Designing a minibinder against a spikemoss glutaredoxin domain protein

The target was a glutaredoxin domain-containing protein from Selaginella moellendorffii: MGLLDSEEDEDDAKDPLERFELRCPPGGENNVVLYCTSLRGIRKTYEECHGVQMILHSLGVYIDERDVSMHSDFRLELKELLDNIEPAAACCVPRLFIRGRYIGGAEEVRRLHEEGKLVKMLEGIRKEDPFSVCDGCGGLRFIPCLECSGSCKLVVRDLPSGMSQVSRCPDCNENGLIRCPICC

The starting design was a helical minibinder of 94 residues: MRFFLFHLKRFSPKARRILRRFRRYLENLLELADDNDMTADDAEELAEYILEDILEELSGGGFSENEEDKASSVLRYLYLVFRKLFRRRQLRRQ

Backbone model:
């Protein structure tokens, strides 16, 4: 009997991402996108984000890190990506996406890494030296706004009256930050 | 860190000295990541303590509200960059 079921090794022959939901973050079609936080206030969440970051850095891939504490639009992005399939996850970080596939949170990433599957899922992803940092932002991917220096305010003098007016800086987000113009 | 000099030029000499002092402190603290002398949590806690001390100095230093707001934003930004760099450097040793 010439049955040949073993030559189709699933791990070697199949797209390892095909079983994950297609939920592509804006601009994330060819990248690893990680929604995360740098806030220390919720200790478990912070430690989980750090753990995922360490795993990904150890694998040497470029990461589009989207820190939800620095930019509220990232929270909205995540909610829109997940609210209709996993509402409890839509407000939680870390959340990992690989080439538009929703992978999961810290537990799933850790499990995939321990099983050796994560390295295969990252094939073709742009490599990046884990020890290099952007000269512009130190790896933070944000800088203080170049117009207001992070105050979120512009002081404009009304020349006819001589009075100063304070207005909201139009160039930056709610934290006085802009995306780094070098690495973003 | 290229943009730090850009922002620094927009401050009074007194504010610039405060910003440079904090940056230098953080640079010195980063060297401990290379030698494995301090955990990242300890380094971040110490840097945060110094940040709060400097923010108090800033609020009591007679600066305009606008300059105080700008300086505090840049100081908090430096702290966040430090945290990123410290953990990245420790990765080299692990």
């Amino acid at each position: 009997m010439g049955l040949l079921d073993s030559e189709e090794d699933e791990d070697d022959a199949k797209d390892p991402l095909e079983r994950f939901e297609l939920r592509c973050p804006p601009g994330g079609e060819n990248n690893v996108v990680l929604y995360c936080t740098s806030l220390r206030g919720i200790r478990k969440t912070y430690e989980e984000c750090h753990g995922v970051q360490m795993i990904l850095h150890s694998l040497g891939v470029y990461i589009d890190e989207r820190d939800v504490s620095m930019h509220s639009d990232f929270r909205l992005e995540l909610k829109e990506l997940l609210d209709n399939i996993e509402p409890a996850a839509a407000c939680c970080v870390p959340r990992l996406f690989i080439r538009g596939r929703y992978i999961g949170g810290a537990e799933e990433v850790r499990r995939l890494h321990e099983e050796g599957k994560l390295v295969k899922m990252l094939e073709g992803i742009r490599k990046e030296d884990p020890f290099s940092v952007c000269d512009g932002c130190g790896g933070l991917r944000f800088i203080p706004c170049l117009e207001c220096s992070g105050s979120c305010k512009l002081v404009v003098r009304d020349l006819p009256s001589g009075m100063s007016q304070v207005s909201r800086c139009p160039d930056c987000n709610e934290n006085g930050l802009i995306r780094c113009p070098i690495c973003c | 860190m290229r943009f730090f000099l850009f922002h620094l030029k927009r401050f009074s000499p007194k504010a610039r000295r405060i910003l440079r002092r904090f940056r230098r402190y953080l640079e010195n603290l980063l060297e401990l990541a290379d030698d494995n002398d301090m955990t990242a949590d300890d380094a971040e806690e110490l840097a945060e303590y110094i940040l709060e001390d400097i923010l108090e100095e800033l609020s009591g230093g007679g600066f305009s509200e606008n300059e105080e707001d700008k300086a505090s934003s840049v100081l908090r930004y430096l702290y966040l960059v430090f945290r990123k760099l410290f953990r990245r450097r420790q990765l080299r040793r692990q």

Much of the site lay on the target's loops rich in glycine and cysteine, around a nonpolar patch of Leu140, Ile143, Pro144 and Leu146. Target Arg40, Glu65, Asp135 and Lys153 supplied charges. The binder met this surface mainly with its first and fourth helices. All structures here were computed, and outcomes reflect predicted interface scores, not measured affinities.

The first candidate had asparagine in place of Asp69 and methionine in place of Leu91, both on the fourth helix. Asp69 had formed a salt bridge with target Lys153, while Leu91 rested against target Met54 and Phe131. It scored far below the start, which remained the running best. No reliable binding pose emerged, so contacts could not explain the drop.

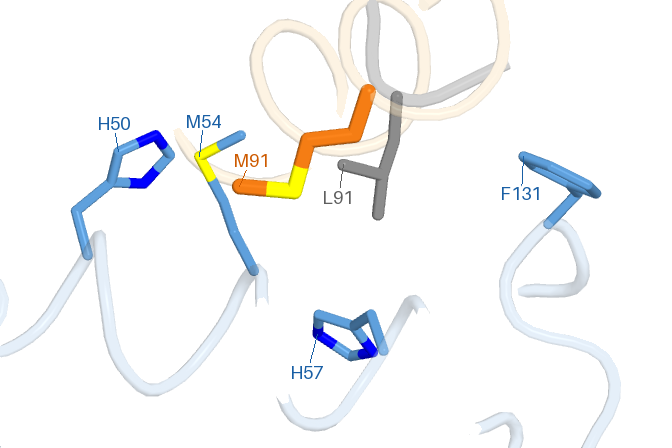
Methionine in place of Leu91, overlaid on the earlier pose near target Met54 and Phe131, with the old side chain gray, the new one orange and target residues blue. Each close-up shows one of several predicted models, with close polar atoms joined by dashes; the description keeps to bonds found in a majority of the models.

Next came lysine in place of Arg2 and glycine in place of the binder's Glu65. Arg2, on the first helix, had held target Asp135 by a salt bridge and a backbone hydrogen bond; Glu65 only grazed target Lys153. The pair scored below the start. Lysine kept just the backbone bond, and glycine made no lasting contact. Either the missing bridge or a fourth helix loosened by glycine could have been responsible.

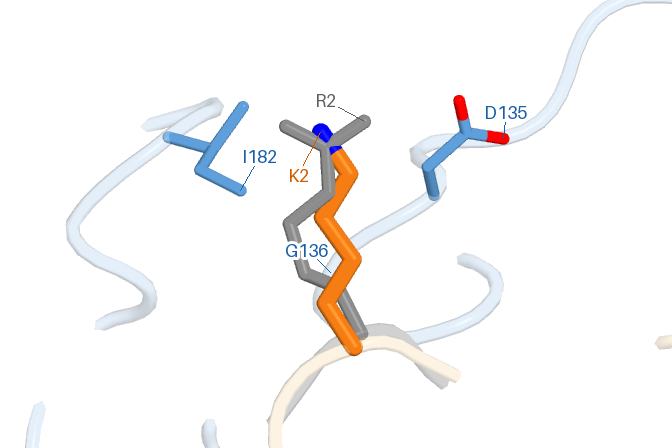
Lysine in place of Arg2, beside target Asp135.

The third candidate carried phenylalanine in place of His7 and glutamine in place of Leu85. His7 had hydrogen-bonded to target Pro144 and Ser149, and Leu85 had leaned on target Val133 and Gly138. Scoring above the start, this became the running best. Phe7 lay against target Pro144, Cys145, Leu146 and Ser149, while Gln85 hardly reached the target. A larger nonpolar ring plausibly suited that patch, though neither mutation was tested alone.

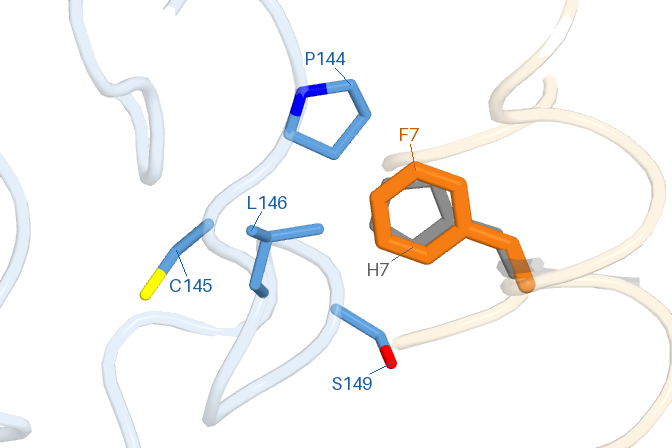
Phenylalanine in place of His7, among target Pro144, Cys145, Leu146 and Ser149.

On that background, the fourth helix received serine in place of Arg83 and isoleucine in place of Lys84. Arg83 had brushed target Ser38, and Lys84 had paired with target Glu65. The result scored below the running best. Ser83 found no steady partner, and Ile84 met target Gly139 and Leu140. Losing polar contacts, including binder Tyr77's hydrogen bond, may have outweighed the new packing.

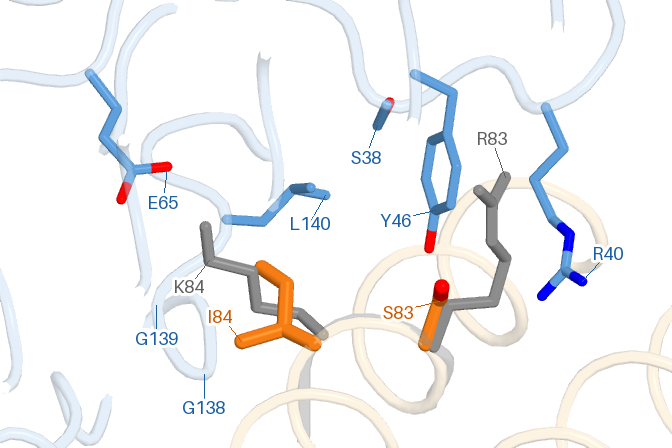
Serine in place of Arg83 and isoleucine in place of Lys84, near target Ser38, Glu65 and Leu140.

Phenylalanine in place of Tyr77 arrived with tryptophan in place of Tyr79. Tyr77, midway along the fourth helix, had covered target Leu140, Ile143 and Pro144 and bonded to the backbone of target Phe142; Tyr79 had no stable contact. The candidate scored about level with the running best. Phe77 kept the packing and Trp79 stayed off the target, suggesting that the ring at 77 mattered more than its hydroxyl.

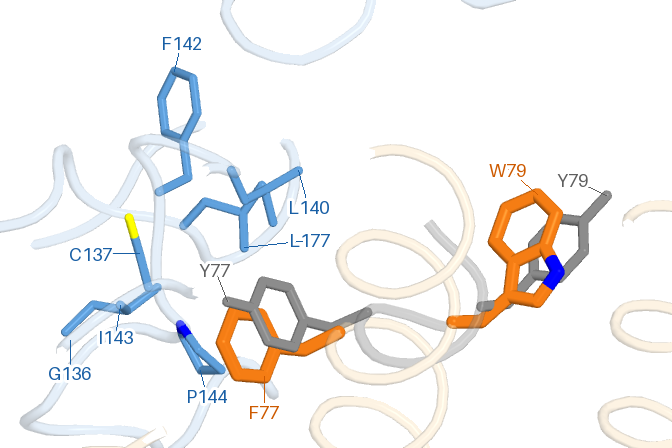
Phenylalanine in place of Tyr77 and tryptophan in place of Tyr79, with target Leu140, Ile143 and Pro144.

Another candidate put tyrosine in place of Glu48, on the third helix, and histidine in place of Arg83. The old residues had only skimmed target Arg40 and Ser38, respectively. It scored far below the running best. His83 bonded to the backbone of target Ser38, but Tyr48 made no lasting contact, and binder Asp41 lost a salt bridge to target Arg43. Removing negative charge near these arginines may have hurt, though the contacts hardly explain so large a fall.

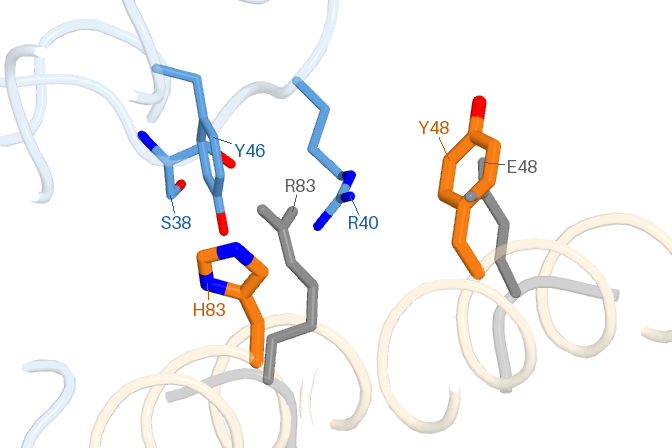
Tyrosine in place of Glu48 and histidine in place of Arg83, near target Ser38 and Arg40.

Valine in place of Phe6 was paired with glutamate in place of Arg83. Phe6 had rested on target Leu146, and Arg83 lightly on target Ser38. The score was essentially unchanged. Val6 lost its hold on the target, while Glu83 formed a salt bridge with target Arg40. A loss and a gain may have cancelled, or neither mattered much.

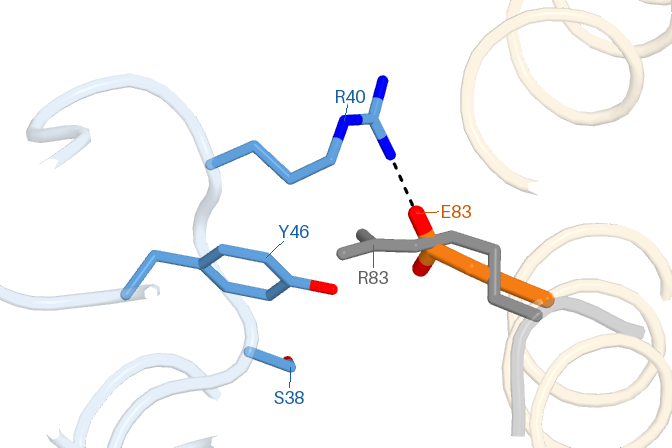
Glutamate in place of Arg83, near target Ser38, Arg40 and Tyr46.

The eighth candidate had arginine in place of Tyr77 and threonine in place of Arg88. Tyr77 had occupied the nonpolar patch, while Arg88 bridged to target Glu128 and touched target Val133. This scored far below the running best, with no dependable pose. A charge on that greasy surface was a plausible cause.

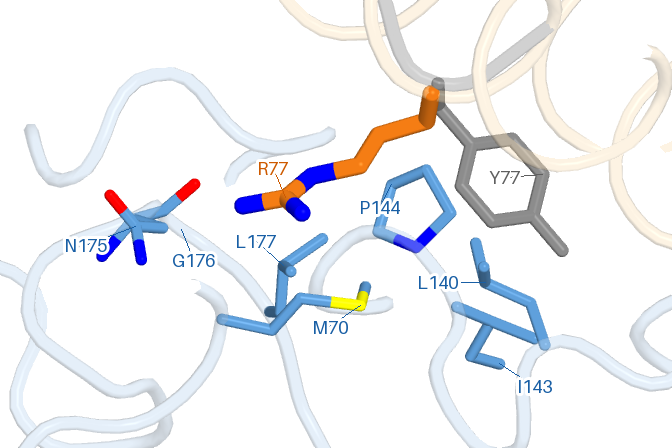
Arginine in place of Tyr77, overlaid on the earlier pose near target Leu140, Ile143 and Pro144.

Then came arginine in place of Glu44, the third helix's salt-bridge partner for target Arg40, and proline in place of Val74, which had just reached target Ser149. The score fell far below the running best, and the binder could not be placed with confidence. Charge repulsion, a fourth helix kinked by proline, or both could account for it.

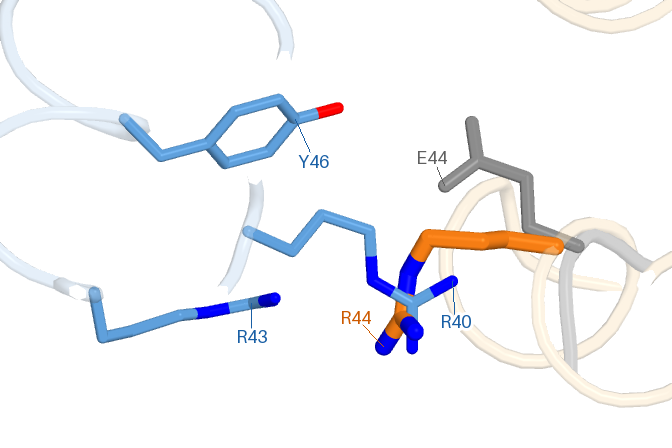
Arginine in place of Glu44, overlaid on the earlier pose near target Arg40 and Arg43.

Methionine in place of Arg10 accompanied glutamine in place of Asp69. Arg10 had hydrogen-bonded to target Leu146 and Ser149, and Asp69 had paired with target Lys153. Together they scored far below the running best. Met10 scarcely touched target Ser149; Gln69 bonded to the backbone of target Ser151 but offered the lysine no charge. Neutral side chains apparently could not replace one or both of the originals.

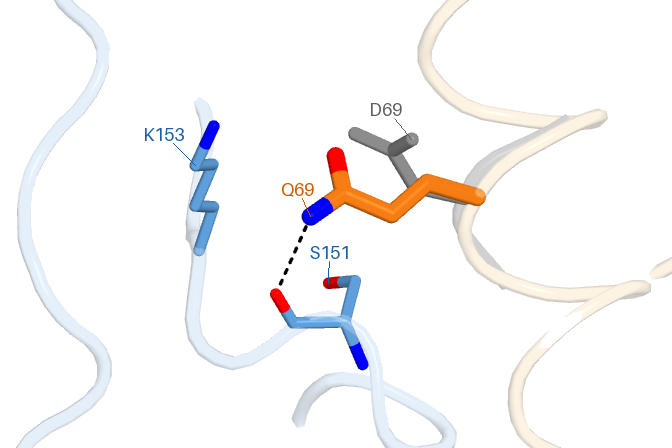
Glutamine in place of Asp69, beside target Ser151 and Lys153.

The next candidate put histidine in place of Lys84, the partner of target Glu65, and glutamine in place of Arg87, which had bonded to target Tyr46. It scored on a par with the running best. His84 and Gln87 hydrogen-bonded to the target backbone at Gly139 and Ser38, respectively, perhaps making up for the lost salt bridge.

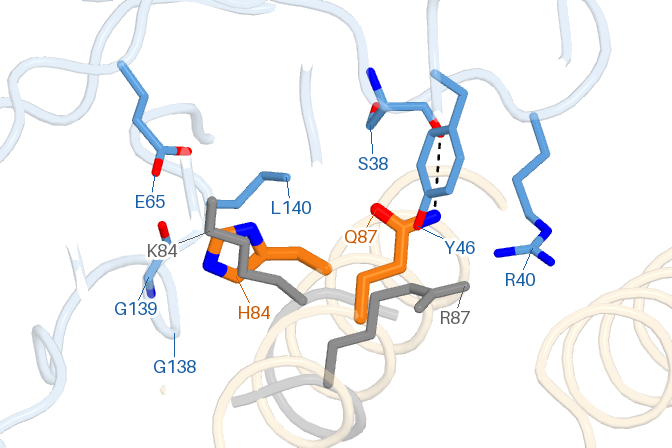
Histidine in place of Lys84 and glutamine in place of Arg87, near target Ser38, Tyr46, Glu65 and Gly139.

Tyrosine in place of Asp69 was combined with arginine in place of Tyr77, changing the residues that faced target Lys153 and the nonpolar patch. The combination scored far below the running best. The binder adopted a different pose, with Tyr69 on target Val133 and Arg77 bonded to target Gly136. The original residues had probably helped fix its orientation.

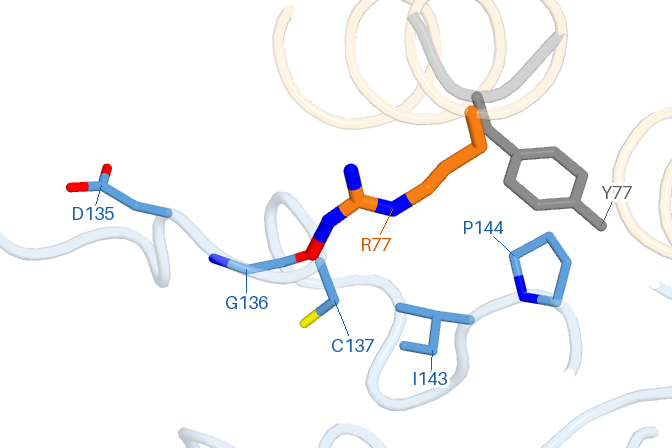
Arginine in place of Tyr77, with the old binder overlaid on the new pose near target Gly136, Ile143 and Pro144.

Lysine in place of Phe3 followed, along with alanine in place of Arg88. Phe3 had nestled among target Gly136, Ile143, Pro181 and Ile182, and Arg88 had paired with target Glu128. This candidate scored far below the running best and gave no trustworthy pose. Burying lysine among nonpolar residues would be costly, although the alanine may have contributed.

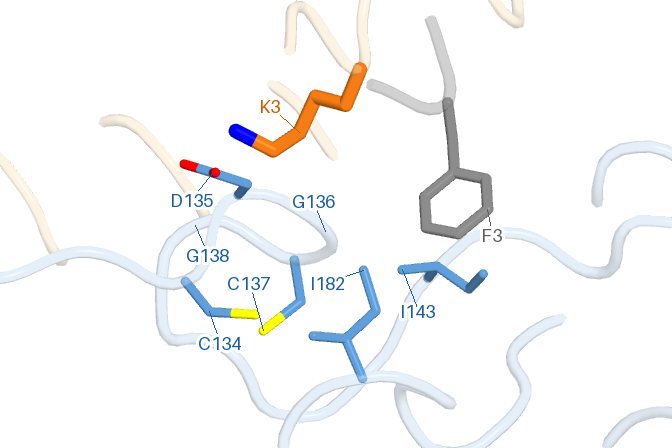
Lysine in place of Phe3, with target Gly136, Ile143 and Ile182.

Glycine in place of Lys14, a second-helix residue without steady target contact, came with glutamine in place of Arg88, the partner of target Glu128. The score stayed about even. Gly14 remained off the target and Gln88 only grazed target Val133 and Gly138, so the salt bridge seemed dispensable. That pointed toward positions 77 and 3 in the earlier drops involving Arg88.

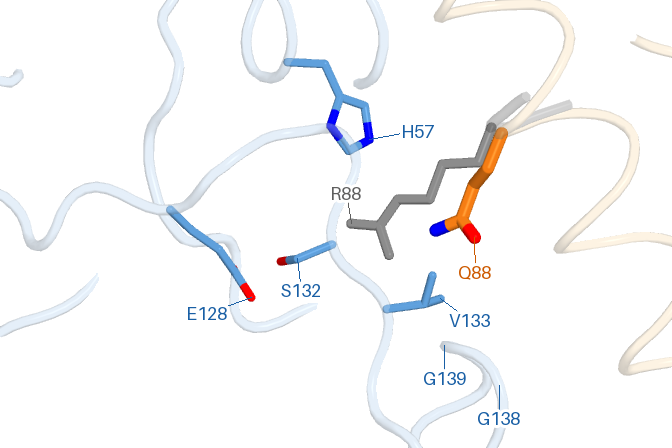
Glutamine in place of Arg88, near target Glu128, Val133 and Gly138.

The fifteenth candidate had aspartate in place of Asn66 and alanine in place of Ser73. Asn66 had touched target Val155, and Ser73 had bonded to the backbone of target Gly150. It scored above the running best and replaced it. Both new residues kept those neighbors, although the serine's hydrogen bond went, as did binder Tyr77's. The contacts gave no clear explanation; alanine favors helices, and aspartate near a helix's start can stabilize it.

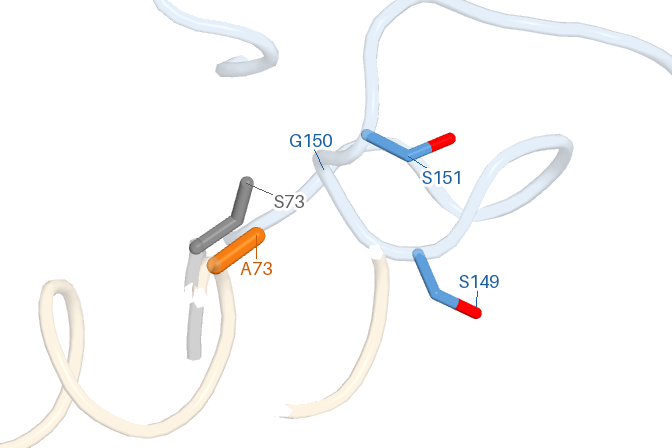
Alanine in place of Ser73, beside target Ser149, Gly150 and Ser151.

To this were added tryptophan in place of Tyr77, which still covered the nonpolar patch, and histidine in place of Arg87, which now bonded to target Ser38 close to target Arg40. The candidate scored above the running best and was kept. Trp77 lay on target Ile143 and Pro144 and restored the backbone bond to target Phe142, while His87 bonded to target His50. The larger ring with its hydrogen-bond donor, reduced repulsion between arginines, or both may have helped.

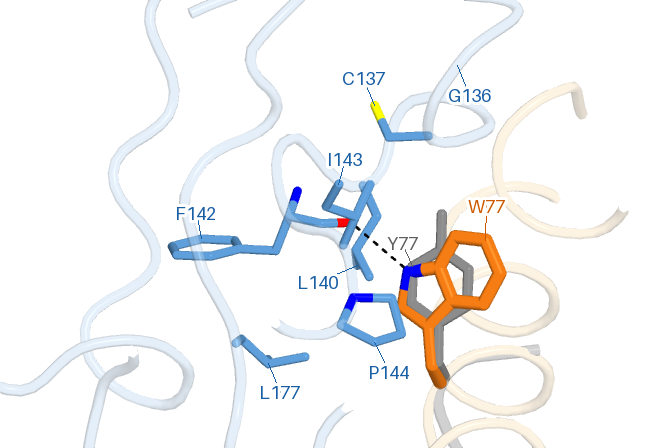
Tryptophan in place of Tyr77, near target Phe142, Ile143 and Pro144.

That candidate was the overall best, scoring far above the start with a confidently predicted interface. It carried Phe7, Asp66, Ala73, Trp77, Gln85 and His87: MRFFLFFLKRFSPKARRILRRFRRYLENLLELADDNDMTADDAEELAEYILEDILEELSGGGFSEDEEDKASAVLRWLYLVFRKQFHRRQLRRQ

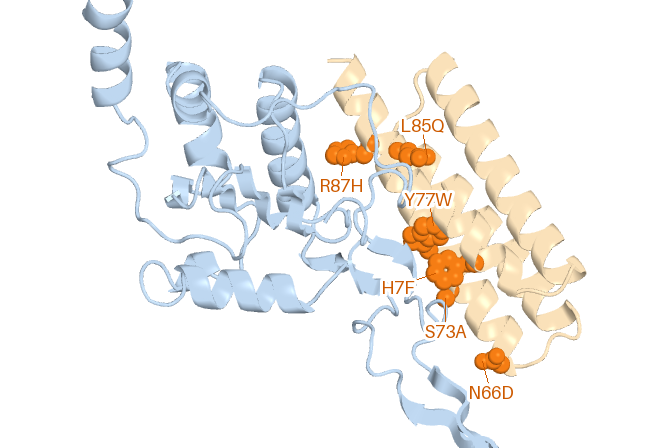
The final complex, with the target pale blue, the binder pale orange and side chains that differ from the start as orange spheres.

Against this target, the predictions favor aromatic rings at binder positions 3, 7 and 77, covering target Ile143, Pro144 and Leu146. Around them, they favor matched charges: binder Arg2 for target Asp135, Asp69 for target Lys153, and Asp41 and Glu44 for target Arg40 and Arg43. A small residue suits binder position 73, and histidine suits 87, while 6, 79 and 88 appear more forgiving.

Because mutations always came in pairs, these preferences remain inferences. The predictions argue against positive charges at binder positions 3 and 77, against removing the acids at 44 and 69, and against proline within the fourth helix.